# Editing a minibinder against inorganic pyrophosphatase

This site on inorganic pyrophosphatase posed a problem of mixed chemistry. Its loops and helices were rich in acidic side chains, with lysines, exposed backbone and small nonpolar patches among them. A binder had to cover the greasy parts without stranding the charges.

Target sequence: MTADKVTTFDVLVEIPKGSRNKYEYDFKLKRMRYDRMIFSSMMYPADYGFIPETLALDGDPLDVLVLVTEPTFPGCVIEVKPIGVFHMADEKGPDEKVICVPVSDPSASKLTDLSDCNPHLIKEIEHFFQVYKDLEEKKVDVGGWGDVHEAKDIIQKCIERYEESDIPVEEVTIK

Starting binder, a 72-residue minibinder: MRRRYLLSELSPSQRFYYFLRMYYRLLEKKGASEEELREAERLYEKYRNMPKYMSRFIYELEELAERVAKRQ

Predicted starting complex, target first:
């Protein structure tokens, strides 16, 4: 059988679908931390979190949107598979959000790429991030969508970057 | 074992230096020239006091590493 190479990942949810509250995982406390209510009347269009043990270009774990049917909760771990990637950028650098679906949800697990999604959801995600940044008085350049192969490549790069980050703390402490 | 910290525990200046050291090792492994290593150091000096530009810094280091790897 050739299908035993389906790659899945755990996502730790920070902000559930429909939330106006912004939560962040505090690695020091090992707890969810309330940050603030978002400035927009809009709500998160999907569960939002990260893949543990990855290192994205911004120096934090890789961000993910999980297309859940019903919202989960801050701190929930969901096993997912990728279906695409959303690109954003500004003068401070690129920002990538991998789009994933839960593997154990029968209605969601059948999606294999972004073309399987409701196109209104795709537009809702774009609109959410555009408006979210407008209220912070920052211009976001929406760079478009990548397919599942690009998403998998990005995840692999973030895993490899995390593994290369095995420099001891003593070496990074400058006297 | 080897890794005893979270990157979130480092100050911005420590994070910039951490990534410089990480990419410096990577560049050396890929056979980077002395000029290419100096390019990494120039990127560090360019961004080290601009904490909101960490993503740009790492991205430009990644591009440099890709150029070095492609030359092989």
């Amino acid at each position: 059988m050739t299908a035993d190479k389906v790659t899945t990942f755990d996502v730790l949810v920070e902000i559930p679908k429909g939330s106006r509250n912004k939560y962040e995982y505090d690695f020091k406390l090992k707890r969810m931390r309330y940050d603030r209510m978002i400035f927009s009347s809009m709500m998160y269009p999907a569960d939002y979190g990260f893949i543990p043990e990855t290192l994205a270009l911004d120096g934090d774990p890789l961000d993910v949107l999980v297309l859940v049917t019903e919202p989960t909760f801050p701190g929930c771990v969901i096993e997912v598979k990728p279906i695409g990637v959303f690109h954003m950028a500004d003068e401070k650098g690129p920002d990538e959000k991998v789009i994933c679906v839960p593997v154990s949800d029968p209605s969601a697990s059948k999606l294999t790429d972004l073309s399987d999604c409701n196109p209104h959801l795709i537009k809702e995600i774009e609109h959410f991030f555009q408006v979210y940044k407008d209220l912070e008085e920052k211009k976001v350049d929406v760079g478009g969508w990548g397919d599942v192969h690009e998403a998998k490549d990005i995840i692999q790069k973030c895993i490899e970057r995390y593994e290369e980050s095995d420099i001891p703390v003593e070496e990074v402490t400058i006297k | 074992m080897r890794r005893r910290y979270l990157l979130s525990e480092l100050s911005p200046s420590q994070r910039f230096y951490y990534f410089l050291r990480m990419y410096y090792r990577l560049l050396e492994k890929k056979g980077a020239s002395e000029e290419e290593l100096r390019e990494a150091e120039r990127l560090y000096e360019k961004y080290r006091n601009m904490p909101k530009y960490m993503s740009r810094f790492i991205y430009e280091l990644e591009e440099l590493a890709e150029r070095v790897a492609k030359r092989q």

All structures and binding effects here were computed, so they are plausible estimates rather than measurements. Each mutant was built on the current lead, the best design up to that point, and every edit was in the binder.

## p.Arg15Gln

Arg15, in helix 2, formed a salt bridge with target Asp60 and a hydrogen bond to the Gly59 backbone. Relative to the current lead, the edit made a poorer predicted binder and was dropped. The mutant could not be placed reliably on the target, which left the cause uncertain, although neutral glutamine cannot replace a salt bridge.

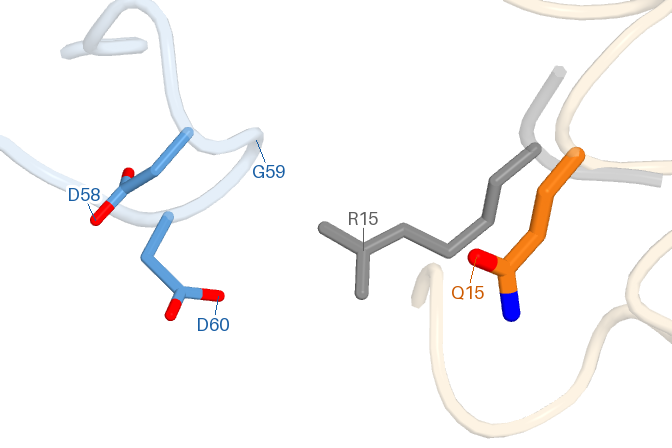
p.Arg15Gln near target Asp58, Gly59 and Asp60, with the old side chain gray, the new one orange and target residues blue. Each close-up shows one of several predicted models, with close polar atoms joined by dashes; the discussion ignores those that don't recur across predictions.

## p.Tyr59Val

Tyr59, in helix 4, rested on target Leu57 and Pro94. The edit left predicted binding about as it was, and the lead stood. Valine reached both partners, suggesting that a small nonpolar group sufficed.

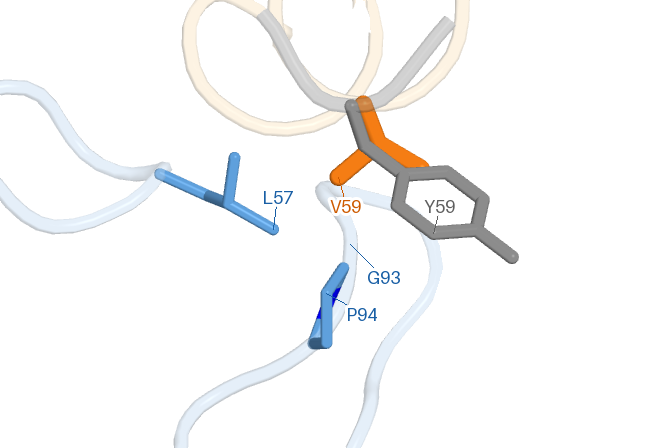
p.Tyr59Val near target Leu57, Gly93 and Pro94.

## p.Arg21Lys

Arg21, in helix 2, paired with target Glu171. With lysine, the binder was predicted to rank alongside the current lead, which stayed. The salt bridge survived, so either cation apparently served.

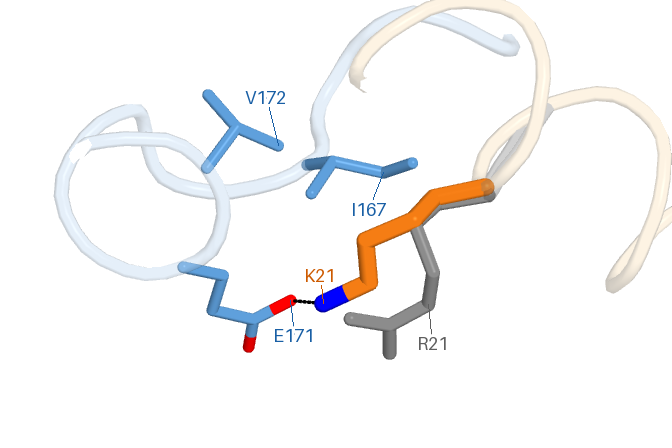
p.Arg21Lys near target Ile167, Glu171 and Val172.

## p.Ile58Val

Ile58, in helix 4, lay against target Leu57. Modelling the edit suggested better binding, and the mutant became the lead. Valine kept that contact, while binder Met54 reached target Asp58 and binder Ser55 shifted from Asp58 to Leu57. Removing one carbon may have let the helix settle differently.

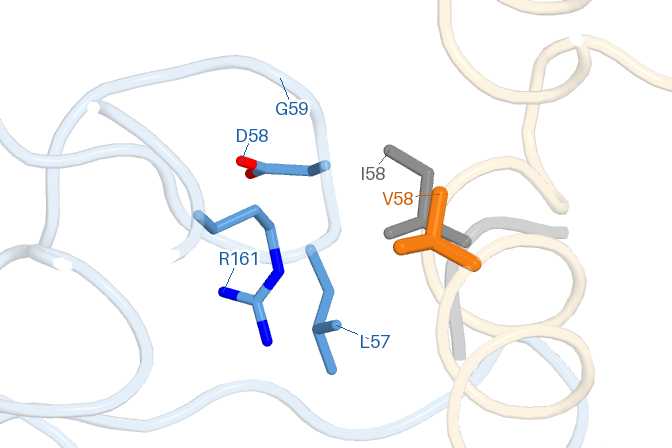
p.Ile58Val near target Leu57, Asp58, Gly59 and Arg161.

## p.Arg25Tyr and p.Arg56Leu

Arg25, in helix 2, touched target Ile167. Arg56, in helix 4, lay along target Lys92 and Gly93 and hydrogen-bonded to the backbone of Asp90, Glu91 and Lys92. Following both edits, the target was expected to be bound less well, and neither was kept. Tyr25 still touched Ile167, but Leu56 lost the bonds to Asp90 and Glu91. That loss was a plausible cause, though the edits were not separated.

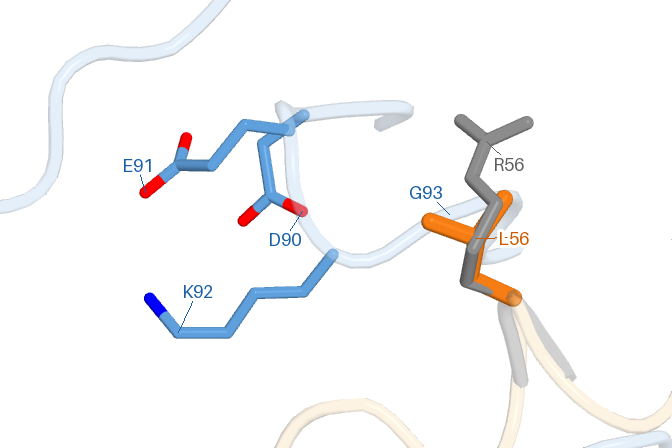
p.Arg56Leu near target Asp90, Glu91, Lys92 and Gly93.

## p.Ser8Pro

Ser8, in helix 1, only grazed target Phe27. For this edit, predicted binding was higher, and the mutant took the lead. Proline packed against Phe27, and binder Arg25 gained a salt bridge to target Asp166. The rigid, nonpolar ring probably suited the aromatic surface better than a hydroxyl did.

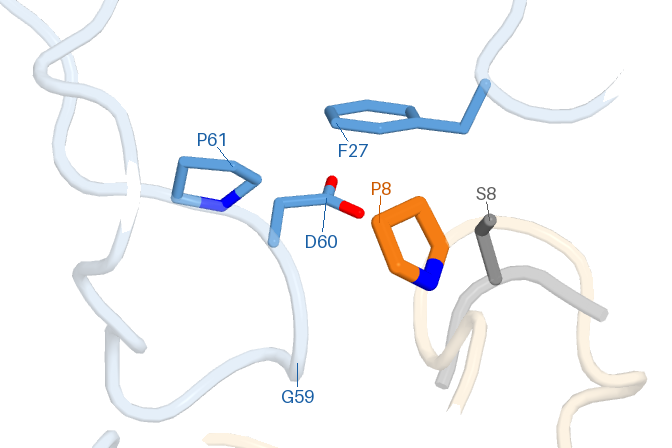
p.Ser8Pro near target Phe27, Gly59, Asp60 and Pro61.

## p.Tyr5Glu and p.Lys29Arg

Tyr5, in helix 1, leaned on target Tyr162 and Val169, while Lys29, in helix 2, scarcely reached target Glu164. Relative to the current lead, the pair made a better predicted binder, and both were carried forward. Arg29 formed a salt bridge with Glu164, and binder Leu6 and Glu9 gained contacts with target Lys28 and Phe27, respectively. Glu5, however, sat near the like charge of target Glu53. Neither edit could be credited alone.

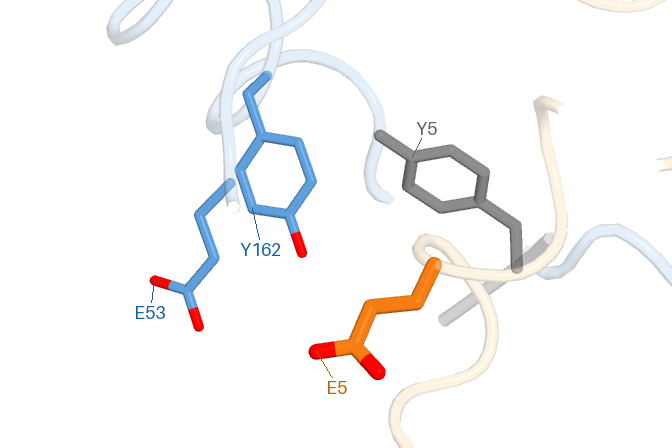
p.Tyr5Glu near target Glu53 and Tyr162, with the old binder overlaid on the new pose.

## p.Arg56Asp

Arg56 still gripped the target loop from Asp90 to Gly93. Aspartate greatly weakened predicted binding and was discarded. It held no stable contact, and binder Lys52 and Tyr53 lost contacts with the same loop. A short anion was probably ill suited to backbone carbonyls and nearby acids; like leucine, it lacked arginine's reach and side-chain hydrogen-bond donors.

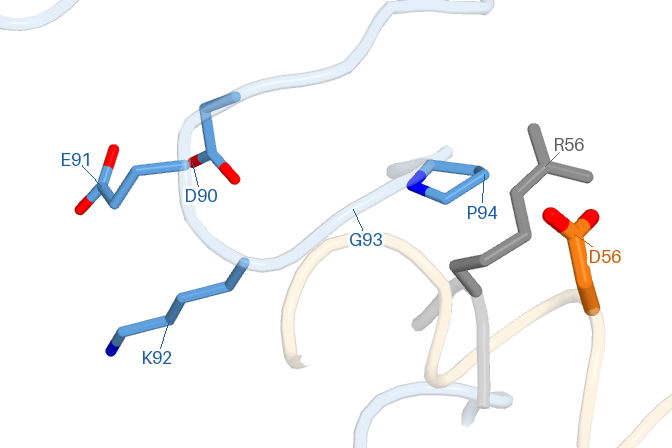
p.Arg56Asp near the target loop from Asp90 to Pro94.

## p.Tyr59Arg

Tyr59 still covered target Leu57 and Pro94. With arginine, the binder was predicted to rank below the current lead, which remained. Arg59 merely brushed Leu57 and lost Pro94. Since valine had been tolerated, the position seemed to need nonpolar packing more than size.

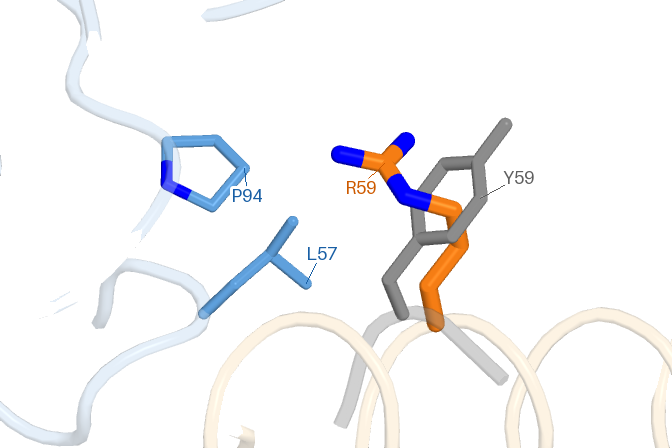
p.Tyr59Arg near target Leu57 and Pro94.

## p.Leu7Val and p.Ser55Arg

Leu7, in helix 1, touched target Leu55 and Gly59; Ser55, in helix 4, touched target Leu57 and Gly93. Modelling suggested much poorer binding, and both edits were dropped. Val7 kept its partners, and Arg55 added many contacts, including a salt bridge to target Asp90. Yet binder Arg4 and Leu6 lost contacts, so the bulkier residue may have shifted the binder, although the valine could not be excluded as a cause.

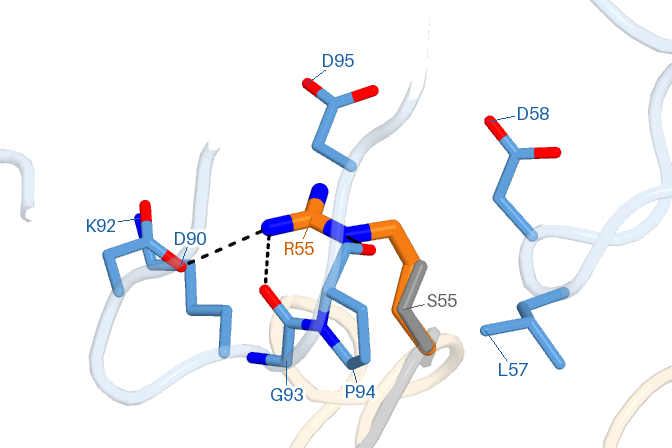
p.Ser55Arg near target Leu57, Asp58, Asp90 and Lys92 through Asp95.

## p.Arg2Ile

Arg2, in the N-terminal loop, made only glancing contact with target Glu53 and Tyr162. Following the edit, the target was expected to be bound far less well, so arginine stayed. Ile2 settled on target Val169 and Val172, both of which binder Leu10 lost. The new hydrophobe apparently competed for a patch that was already occupied.

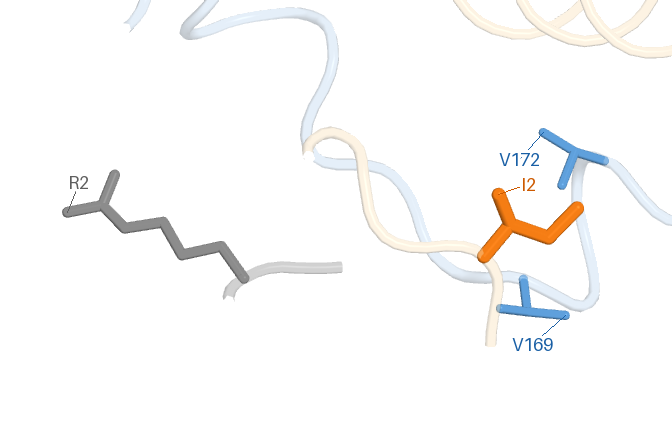
p.Arg2Ile near target Val169 and Val172, with the old binder overlaid on the new pose.

## p.Tyr18His and p.Ser55Arg

Tyr18, in helix 2, packed against target Ser165, Ile167, Val169 and Val172 and hydrogen-bonded to the backbone of the first two. Ser55 touched target Leu57 and Gly93. For this pair, predicted binding was much lower, and the lead was unchanged. His18 lost Val169 and the bond to Ile167. Arg55 again gained contacts while binder Arg4 lost its hydrogen bonds, which made Arg55 suspect, though it was never tested alone.

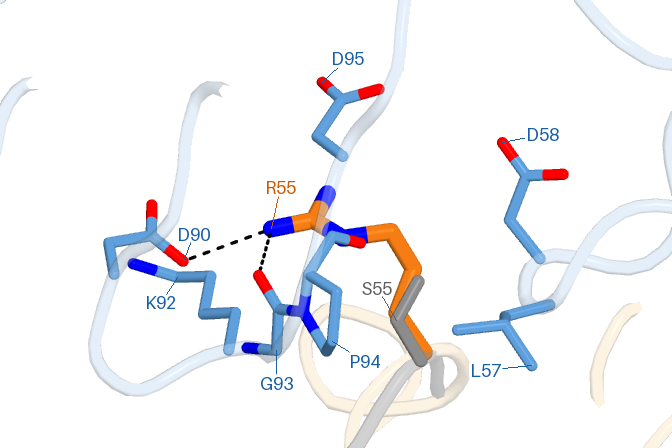
p.Ser55Arg near target Leu57, Asp58, Asp90 and Lys92 through Asp95.

## p.Glu9Phe

Glu9, in helix 1, touched target Phe27 and Lys28 and hydrogen-bonded to the Phe27 backbone, despite lying near the like charge of Asp26. Relative to the current lead, phenylalanine made a poorer predicted binder and was set aside. It kept only Lys28, and binder Leu6 lost target Phe27 and Lys28. Those contacts presumably outweighed any relief from repulsion.

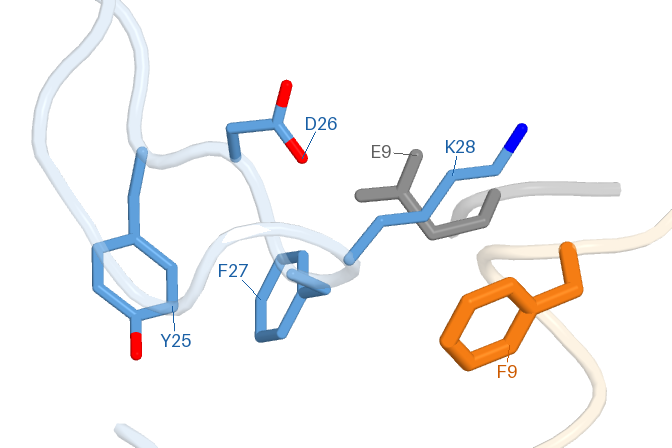
p.Glu9Phe near target Tyr25, Asp26, Phe27 and Lys28.

## p.Tyr18Glu

Tyr18 bridged the backbone and nonpolar side chains between target Ser165 and Val172. Glutamate sharply weakened predicted binding and was not kept. Only the Ile167 packing survived. Like histidine, it seemed unable to match tyrosine's broad ring and distant hydroxyl, and it also brought a negative charge to an acidic region.

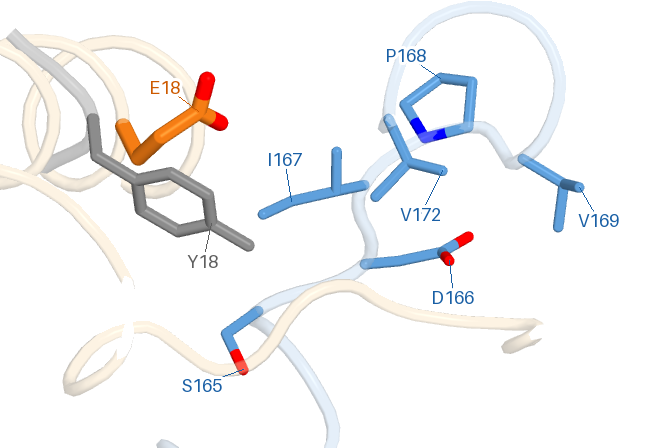
p.Tyr18Glu near target Ser165 through Val169 and Val172.

## p.Arg4Gly

Arg4, in helix 1, hydrogen-bonded to the backbone of target Tyr162 and Glu163 and touched Tyr162 and Ser165. With glycine, the binder was predicted to rank level with the current lead, which was retained. A new backbone hydrogen bond to Ser165 may have compensated for the missing side chain.

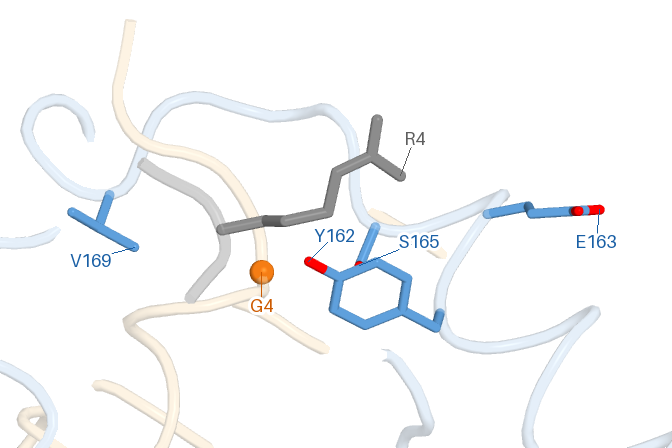
p.Arg4Gly near target Tyr162, Glu163, Ser165 and Val169.

## p.Leu26Tyr

Leu26, in helix 2, hardly met target Glu164. Modelling the edit suggested poorer binding, so leucine stayed. Tyrosine made the same marginal contact, leaving the decline unexplained.

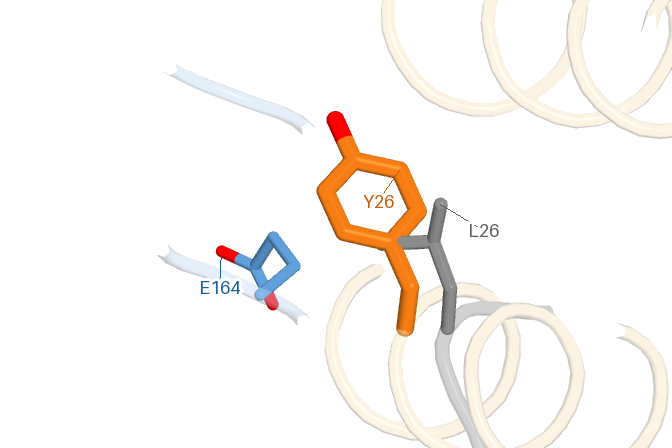
p.Leu26Tyr near target Glu164.

## The final design

The best design carried p.Ile58Val, p.Ser8Pro, p.Tyr5Glu and p.Lys29Arg. It was predicted to bind far better than the start, with a confidently modelled interface.

Final binder: MRRRELLPELSPSQRFYYFLRMYYRLLERKGASEEELREAERLYEKYRNMPKYMSRFVYELEELAERVAKRQ

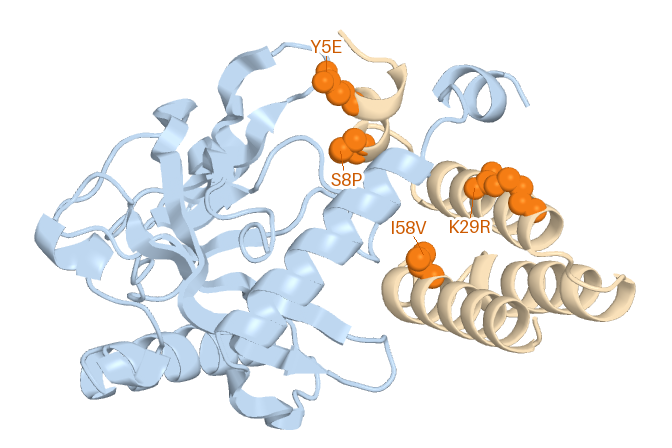
The final complex, with the target pale blue, the binder pale orange and side chains differing from the start as orange spheres.

## What this target wanted

The predictions favored three binder anchors: Tyr18 on the target stretch from Ser165 to Val172, Arg56 along the loop from Asp90 to Gly93 and, less certainly, Arg15 at Asp60. They also favored nonpolar packing, with Pro8 on target Phe27, Val58 on Leu57, and tyrosine or valine at binder position 59 over Leu57 and Pro94. Binder Glu9 was worth keeping for its hold on Phe27. Cations at binder positions 21, 25 and 29 paired with target Glu171, Asp166 and Glu164.

The predictions disfavored acids at binder positions 18 and 56, arginine at 59, a hydrophobe at 2 competing with Leu10, and possibly bulk at 55. New contacts at one position were no sure gain when established ones were lost elsewhere.